# Nanobody swaps against a bacterial four-helix bundle

A helical surface is a chemical compromise: nonpolar side chains sit a turn away from charged ones, and a binder has to cover the former without stranding the latter away from water. Here the surface belongs to a bacterial four helix bundle protein, and the binder is a nanobody (VHH). Nothing below has been measured, since both the structures and the binding outcomes are computed predictions.

Target sequence: MNFRKLIVYQKAIELVALLLPMASEVPSGHREVRDQLRRSVLSIPLNIAEGVGKVTVGDRKKFYAIARGSAMECAACVDVLRILIGGDMGRFDGADELLDEVVRMLSTMSR

Starting nanobody: EVQLVESGGGLVQAGGSLRLSCVASGINVGDDVLAWYRQPPGNERDWVATIFLGVKLYADSVKGRFTVSRDNAKNTLYLQMNSLEPEDTATYYCWDADNEIWGQGTLVTVSS

Folding the sequences together gives this model.
Amino acid sequence: MNFRKLIVYQKAIELVALLLPMASEVPSGHREVRDQLRRSVLSIPLNIAEGVGKVTVGDRKKFYAIARGSAMECAACVDVLRILIGGDMGRFDGADELLDEVVRMLSTMSR
Amino acid sequence: EVQLVESGGGLVQAGGSLRLSCVASGINVGDDVLAWYRQPPGNERDWVATIFLGVKLYADSVKGRFTVSRDNAKNTLYLQMNSLEPEDTATYYCWDADNEIWGQGTLVTVSS
């Protein structure tokens, strides 16, 4: 499976591992934000893997662009999470750094 | 019938080690995002470690001392805790993100 060796995929997996526990800390009154974060963060590695599995370059770039959009959506969810749960800024700064790296890589791969 | 059951807690002296286990039943945890949390007496539940597809993340307070791992054949999540400190005293819970379930907890007490 070639996609597992991609740095962008590995960083997307780190995002999932970082953000899903944080999403579980969202108060029950804000369940929609939790669910959106779960969907967007999981979509990143899945669309990267699907892109790698495509035969044509055009199809690959399409899925990398979808993954990029999911990463942008995920970043917006993290901004909202920072307000809702607060706490350790280090986890949020770590998430922001990973998301910046992932978006940058996917921008290059989707051109 | 779907549950996570932690074990391996107990009393240990500072500097010692413990290995916690979390066995899943009624589900296959496969490639799920699995995590350990801990709740010190009288305090909030704190994140400790997460494992997903070979990626392992740790809270700063436990880095270098704790190791998370999984054995999918045994449907089991582990936490190896070394160089234990009194501040590590807590009830430890395992958590499965995909199924959104918590274990019942196992108490770890570290004496000075």

Residues are numbered sequentially along each chain, not by an antibody scheme. Each mutant carries one swap in the binder and is compared with the template, the best design up to that point. The first template is the starting nanobody, which has no reliably predicted position on the target.

## 1. T50→H

With T50→H in CDR2, the modelled interaction gets weaker. A small hydroxyl-bearing side chain gives way to a bulkier imidazole ring. Neither version docks convincingly, so no particular contact can be blamed, and the template keeps T50.

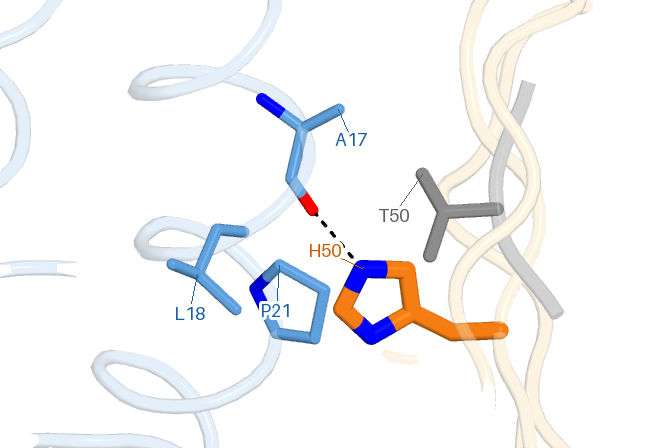
T50→H near target A17, L18 and P21, with the old side chain gray, the new one orange and target residues blue. Here and below, any dashes link polar atoms that lie close in one sampled model; the discussion ignores those that don't recur across predictions.

## 2. V55→K

V55→K, also in CDR2, comes out behind in the prediction. Lysine puts a long, positively charged chain where a compact nonpolar one was. The binder's placement is uncertain before and after, leaving the cause open, and valine stays.

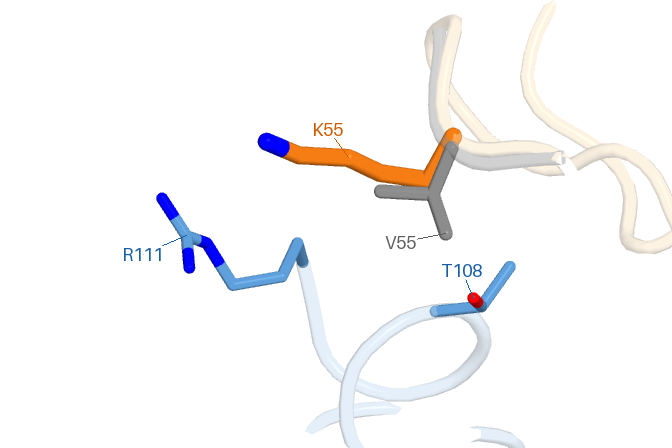
V55→K with target T108 and R111, the old binder laid onto the new pose.

## 3. A97→R

The CDR3 swap A97→R is computed to be unfavorable. It adds length and positive charge at once, but without a trustworthy complex for either design, neither property can be tied to the result. The swap is dropped.

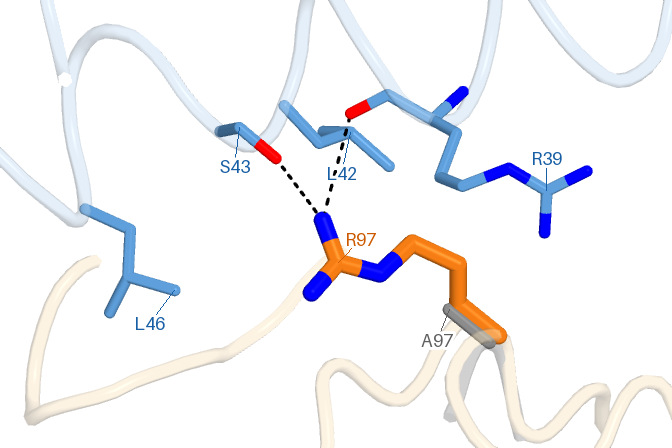
A97→R with target R39, L42, S43 and L46, the old binder laid onto the new pose.

## 4. F52→L

When CDR2 takes F52→L, predicted affinity falls. The position stays hydrophobic but loses its flat aromatic ring. The ring may matter, although the docking remains too uncertain to show what it would touch. The template is unchanged.

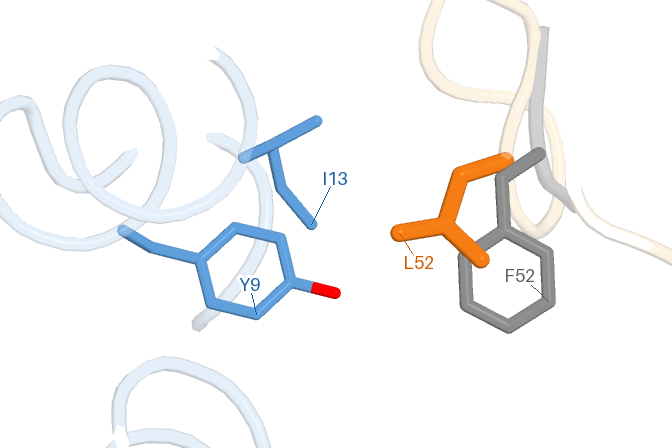
F52→L with target Y9 and I13, the old binder laid onto the new pose.

## 5. E100→F

E100→F in CDR3 makes the modelled interaction weaker. A carboxylate is replaced by a nonpolar ring, which cannot pair with a positive charge. There is still no dependable binding mode in which to check whether that matters, and E100 is retained.

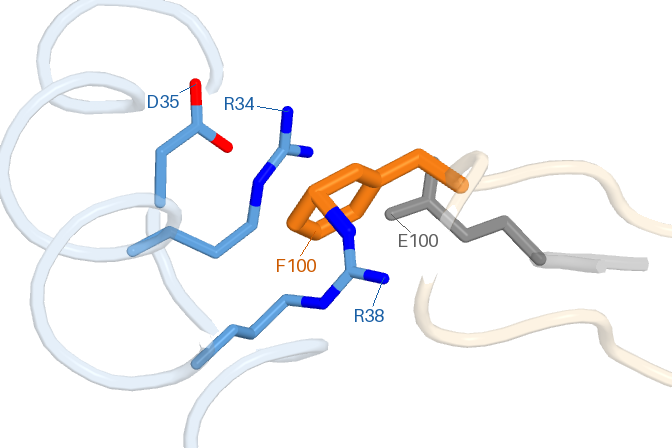
E100→F alongside target R34, D35 and R38.

## 6. A97→M

A97→M in CDR3 comes out behind in the prediction. Methionine is uncharged, so positive charge cannot be the common cause of this result and that of A97→R. Both side chains are much longer than alanine, which hints at limited room, though the placements are too doubtful to confirm it. Alanine stays.

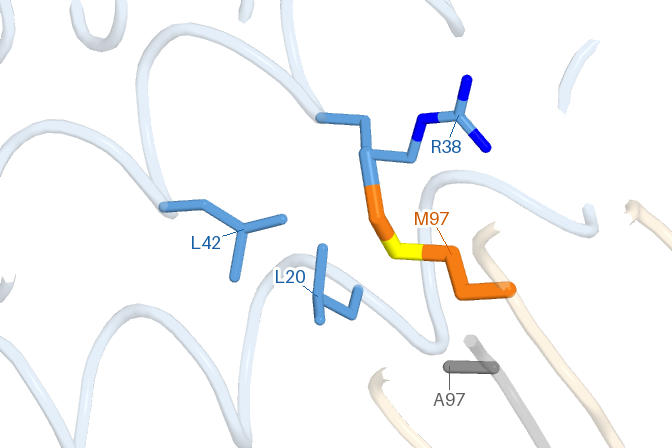
A97→M near target L20, R38 and L42.

## 7. F52→Y

With F52→Y in CDR2, predicted affinity rises. The binder now settles into a defined position, with Y52 lying against target I13, V16 and A17, a nonpolar patch spanning one helical turn.

Tyrosine keeps the ring that leucine lacked and adds a hydroxyl. A ring with a polar tip plausibly suits a patch that borders water, but no hydrogen bond to the target appears, so the contacts do not explain the advantage over phenylalanine. This mutant becomes the template.

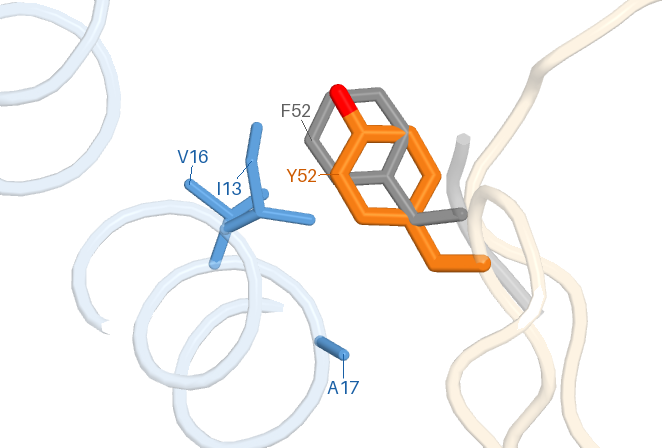
F52→Y against target I13, V16 and A17.

## 8. L57→A

L57→A in CDR2 is computed to be strongly unfavorable. In the template, the binder's leucine covers target A17 and L18, and with alanine the complex loses its defined arrangement. A methyl group probably cannot reach far enough to bury these nonpolar residues. The template keeps L57.

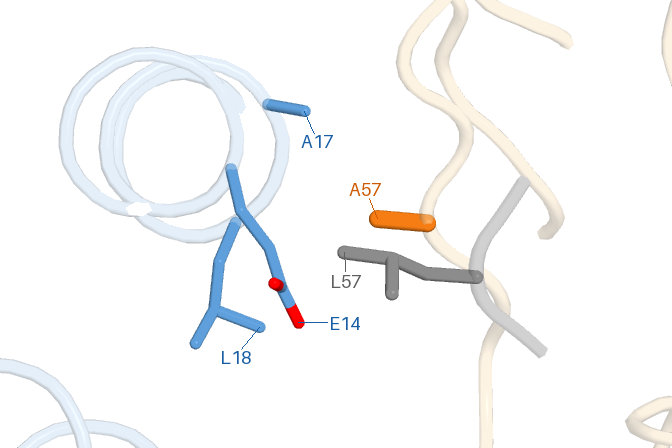
L57→A beside target E14, A17 and L18.

## 9. L53→I

After L53→I in CDR2, predicted affinity is essentially unchanged. Either isomer rests on target I13, so the branching of the side chain seems to matter little. Binder V55 also picks up a contact with target A17, to no evident benefit. The swap is not carried forward.

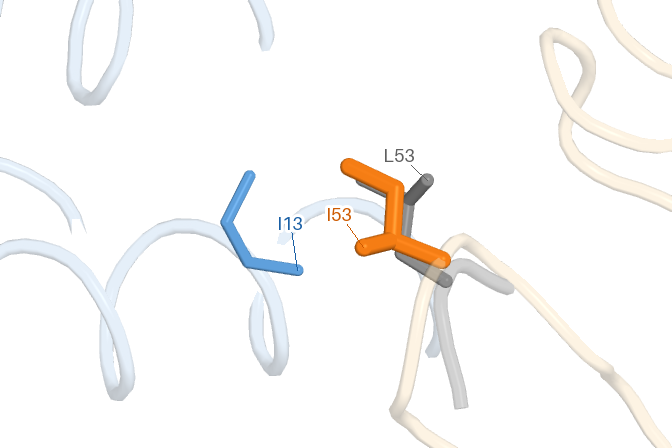
L53→I next to target I13.

## 10. D98→T

D98→T in CDR3 makes the modelled interaction much stronger. The aspartate only grazes target R38, whereas the threonine mutant forms a backbone hydrogen bond with it. Elsewhere, binder A35 and A97 come into contact with target P21 and binder V55 with target A17, while binder W95 leaves target L20.

Removing an acid near an arginine might seem costly, but this aspartate forms no salt bridge. Threonine probably lets the loop sit differently, improving the fit well beyond its own position. The template now carries F52→Y + D98→T.

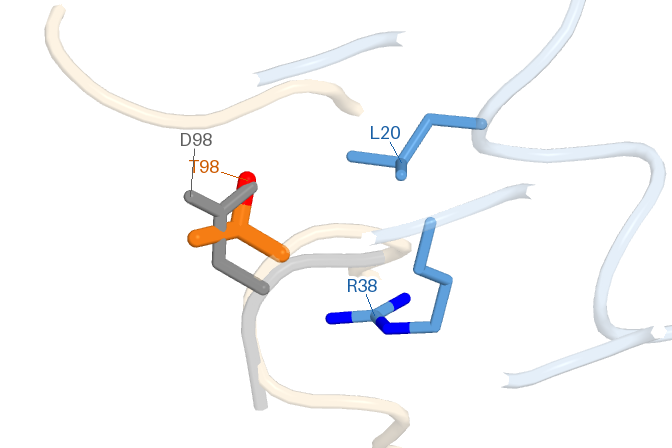
D98→T with target L20 and R38.

## 11. A35→V

With A35→V in CDR1, predicted affinity falls sharply. Both alanine and valine touch target P21, and binder V55 even gains a contact with target I13, so the contacts alone do not account for the drop. One reading is that alanine already fills the space against the proline ring, and valine's extra methyl groups crowd it. A35 is kept.

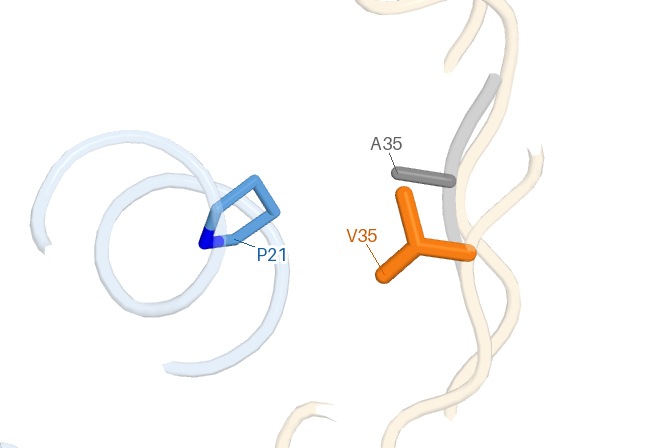
A35→V facing target P21.

## 12. V55→H

The CDR2 swap V55→H comes out far behind in the prediction. Valine sits against target E14 and A17. Histidine keeps E14 and reaches target Q10 and I13, but gives up A17, and binder A35 loses touch with target P21.

The larger ring appears to shift the binder off its close fit over these small residues. The earlier result with lysine is also consistent with a preference for a compact, nonpolar side chain. V55 remains.

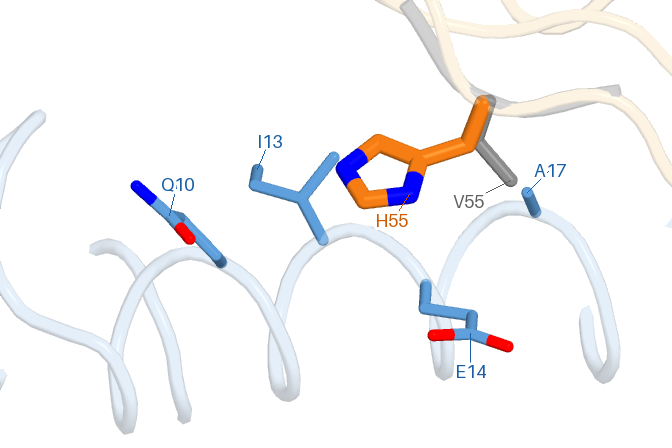
V55→H among target Q10, I13, E14 and A17.

## 13. T50→L

For T50→L in CDR2, the modelled interaction gets much weaker. Threonine nestles against target A17 and P21, while the leucine mutant can no longer be placed reliably. Greater hydrophobicity might seem to suit those partners, but leucine, like histidine before it, is larger than threonine and lacks its hydroxyl. Crowding is a plausible cause in both cases, and T50 stays.

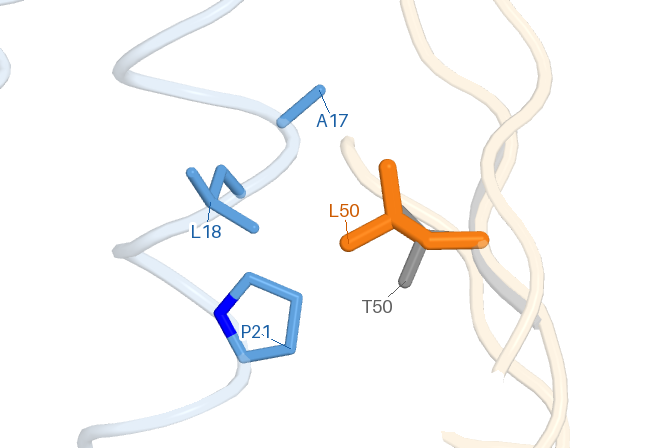
T50→L with target A17, L18 and P21, the mutant laid onto the earlier design's pose.

## 14. E100→Y

E100→Y in CDR3 is computed to be highly unfavorable. The glutamate lies along target R38 and forms a salt bridge with it. Tyrosine touches target R34 as well as R38 but offers no charge pairing, and binder W95 loses its contact with target P21.

An aromatic ring is apparently a poor substitute for a carboxylate beside these arginines, which agrees with the phenylalanine result. The template keeps its glutamate.

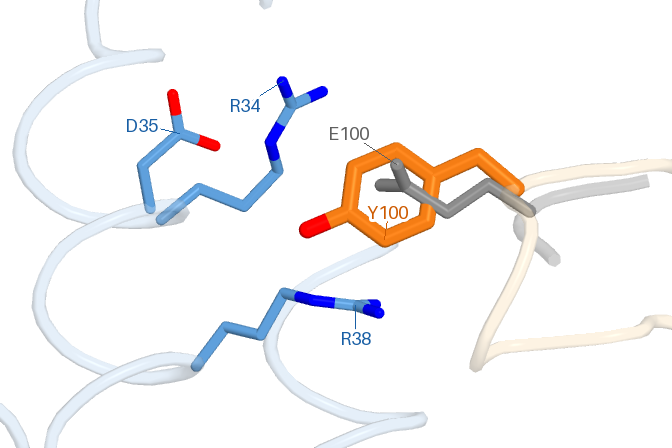
E100→Y near target R34, D35 and R38.

## 15. W95→R

W95→R, at the base of CDR3, comes out ahead in the prediction. Tryptophan leans on target P21 and S24. Arginine instead hydrogen-bonds to S24, while the binder's framework Y37 gives up its own bond to that serine.

A flexible polar side chain may suit this spot, where the nonpolar patch meets polar residues, better than a rigid indole. Since the serine simply changes partners, the contacts explain the gain only in part. The swap joins the template.

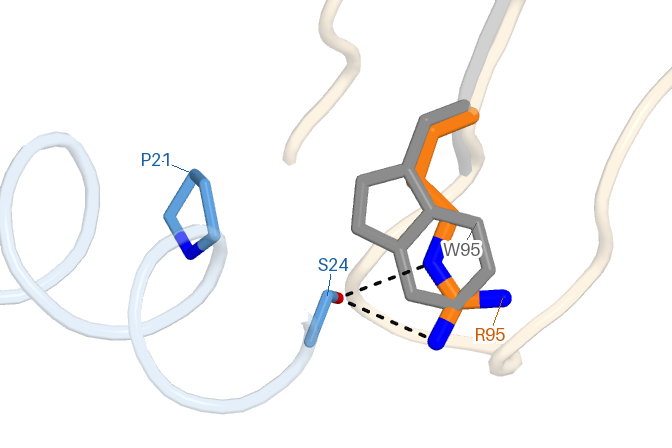
W95→R beside target P21 and S24.

## 16. V29→I

V29→I in CDR1 leaves the modelled interaction about where it was. Neither side chain makes lasting contact with the target, so the added carbon has no target surface to bury. The template retains V29.

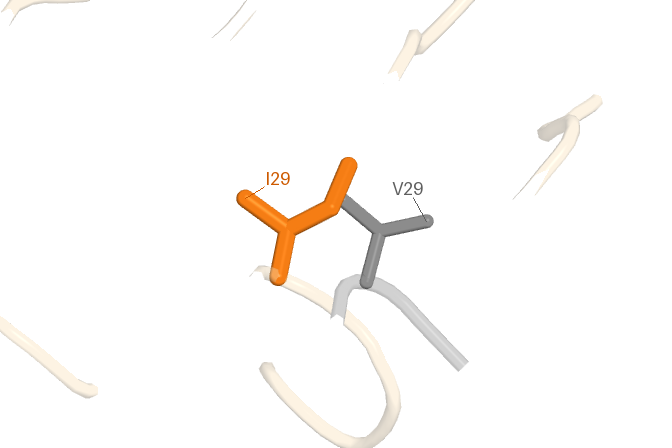
V29→I, with no target residue close enough to be drawn.

## 17. L53→K

With L53→K in CDR2, predicted affinity holds level. Lysine touches target I13 just as leucine does, presumably through its hydrocarbon stem while the charged end stays in water. Together with the isoleucine result, this suggests a tolerant, partly exposed position. L53 is left in place.

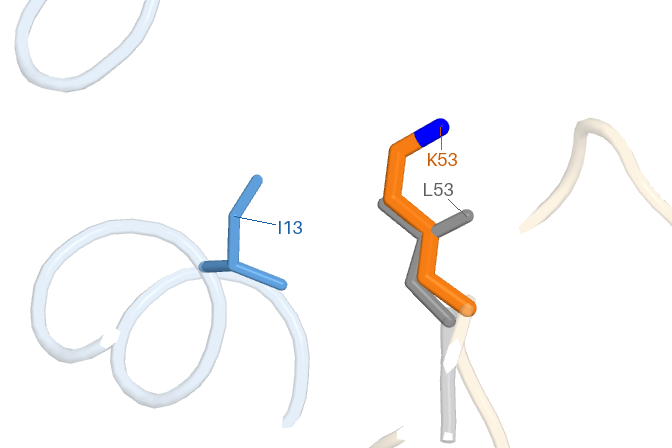
L53→K next to target I13.

## 18. E100→R

Under E100→R in CDR3, predicted affinity falls steeply. In the current template, the glutamate forms salt bridges with target R34 and R38. Arginine still lies against R38 and finds a salt bridge with target D35, but it brings positive charge close to R34 and R38.

The new pairing seems unable to offset that repulsion. What phenylalanine, tyrosine and arginine share is the loss of negative charge, the likeliest common cause of their results. E100 stays.

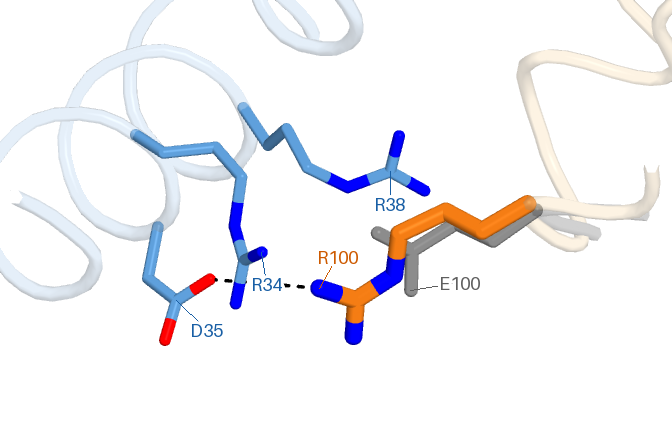
E100→R among target R34, D35 and R38.

## The resulting design

The best design overall is F52→Y + W95→R + D98→T. It comes out far ahead of the starting nanobody in the prediction, and its interface is modelled with confidence.

Final nanobody: EVQLVESGGGLVQAGGSLRLSCVASGINVGDDVLAWYRQPPGNERDWVATIYLGVKLYADSVKGRFTVSRDNAKNTLYLQMNSLEPEDTATYYCRDATNEIWGQGTLVTVSS

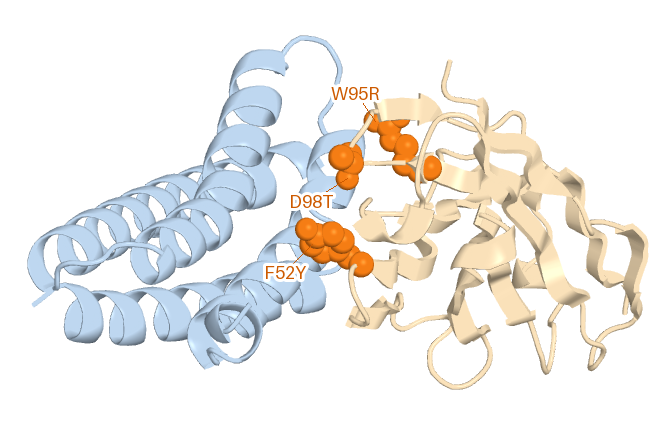
The whole final complex, with the target pale blue, the binder pale orange and side chains that differ from the start as orange spheres.

## What this target wants from a binder

The predictions favor a close, largely nonpolar fit along the target helix from I13 to P21. Binder Y52 covers target I13, V16 and A17, and is preferred to phenylalanine, with leucine behind both. Binder L57 appears to need its length to cover target A17 and L18. Around target A17 and P21, small side chains do best: A35, T50, V55 and A97 each come out ahead of every larger replacement tried, though the evidence at position 97 comes from poorly defined complexes. Binder V33 also touches target L20 and P21, but is untested.

Beyond that patch, the models favor matched polar groups. Binder R95 hydrogen-bonds to target S24, and the untested framework Y37 bonds to target E25 and the backbone of P21. Target R38 makes backbone hydrogen bonds with binder A97 and T98, and threonine is much preferred to aspartate at 98. Position 100 calls for a negative charge, supplied by glutamate, to pair with target R34 and R38.

Binder positions 29 and 53 tolerate the swaps tried. Framework W47 against target R91, and the like-charge approach of binder D60 to target D88, remain unexplored. The predictions argue against adding bulk over target A17 and P21, trimming binder L57 to alanine, or putting an aromatic or positive side chain at binder position 100.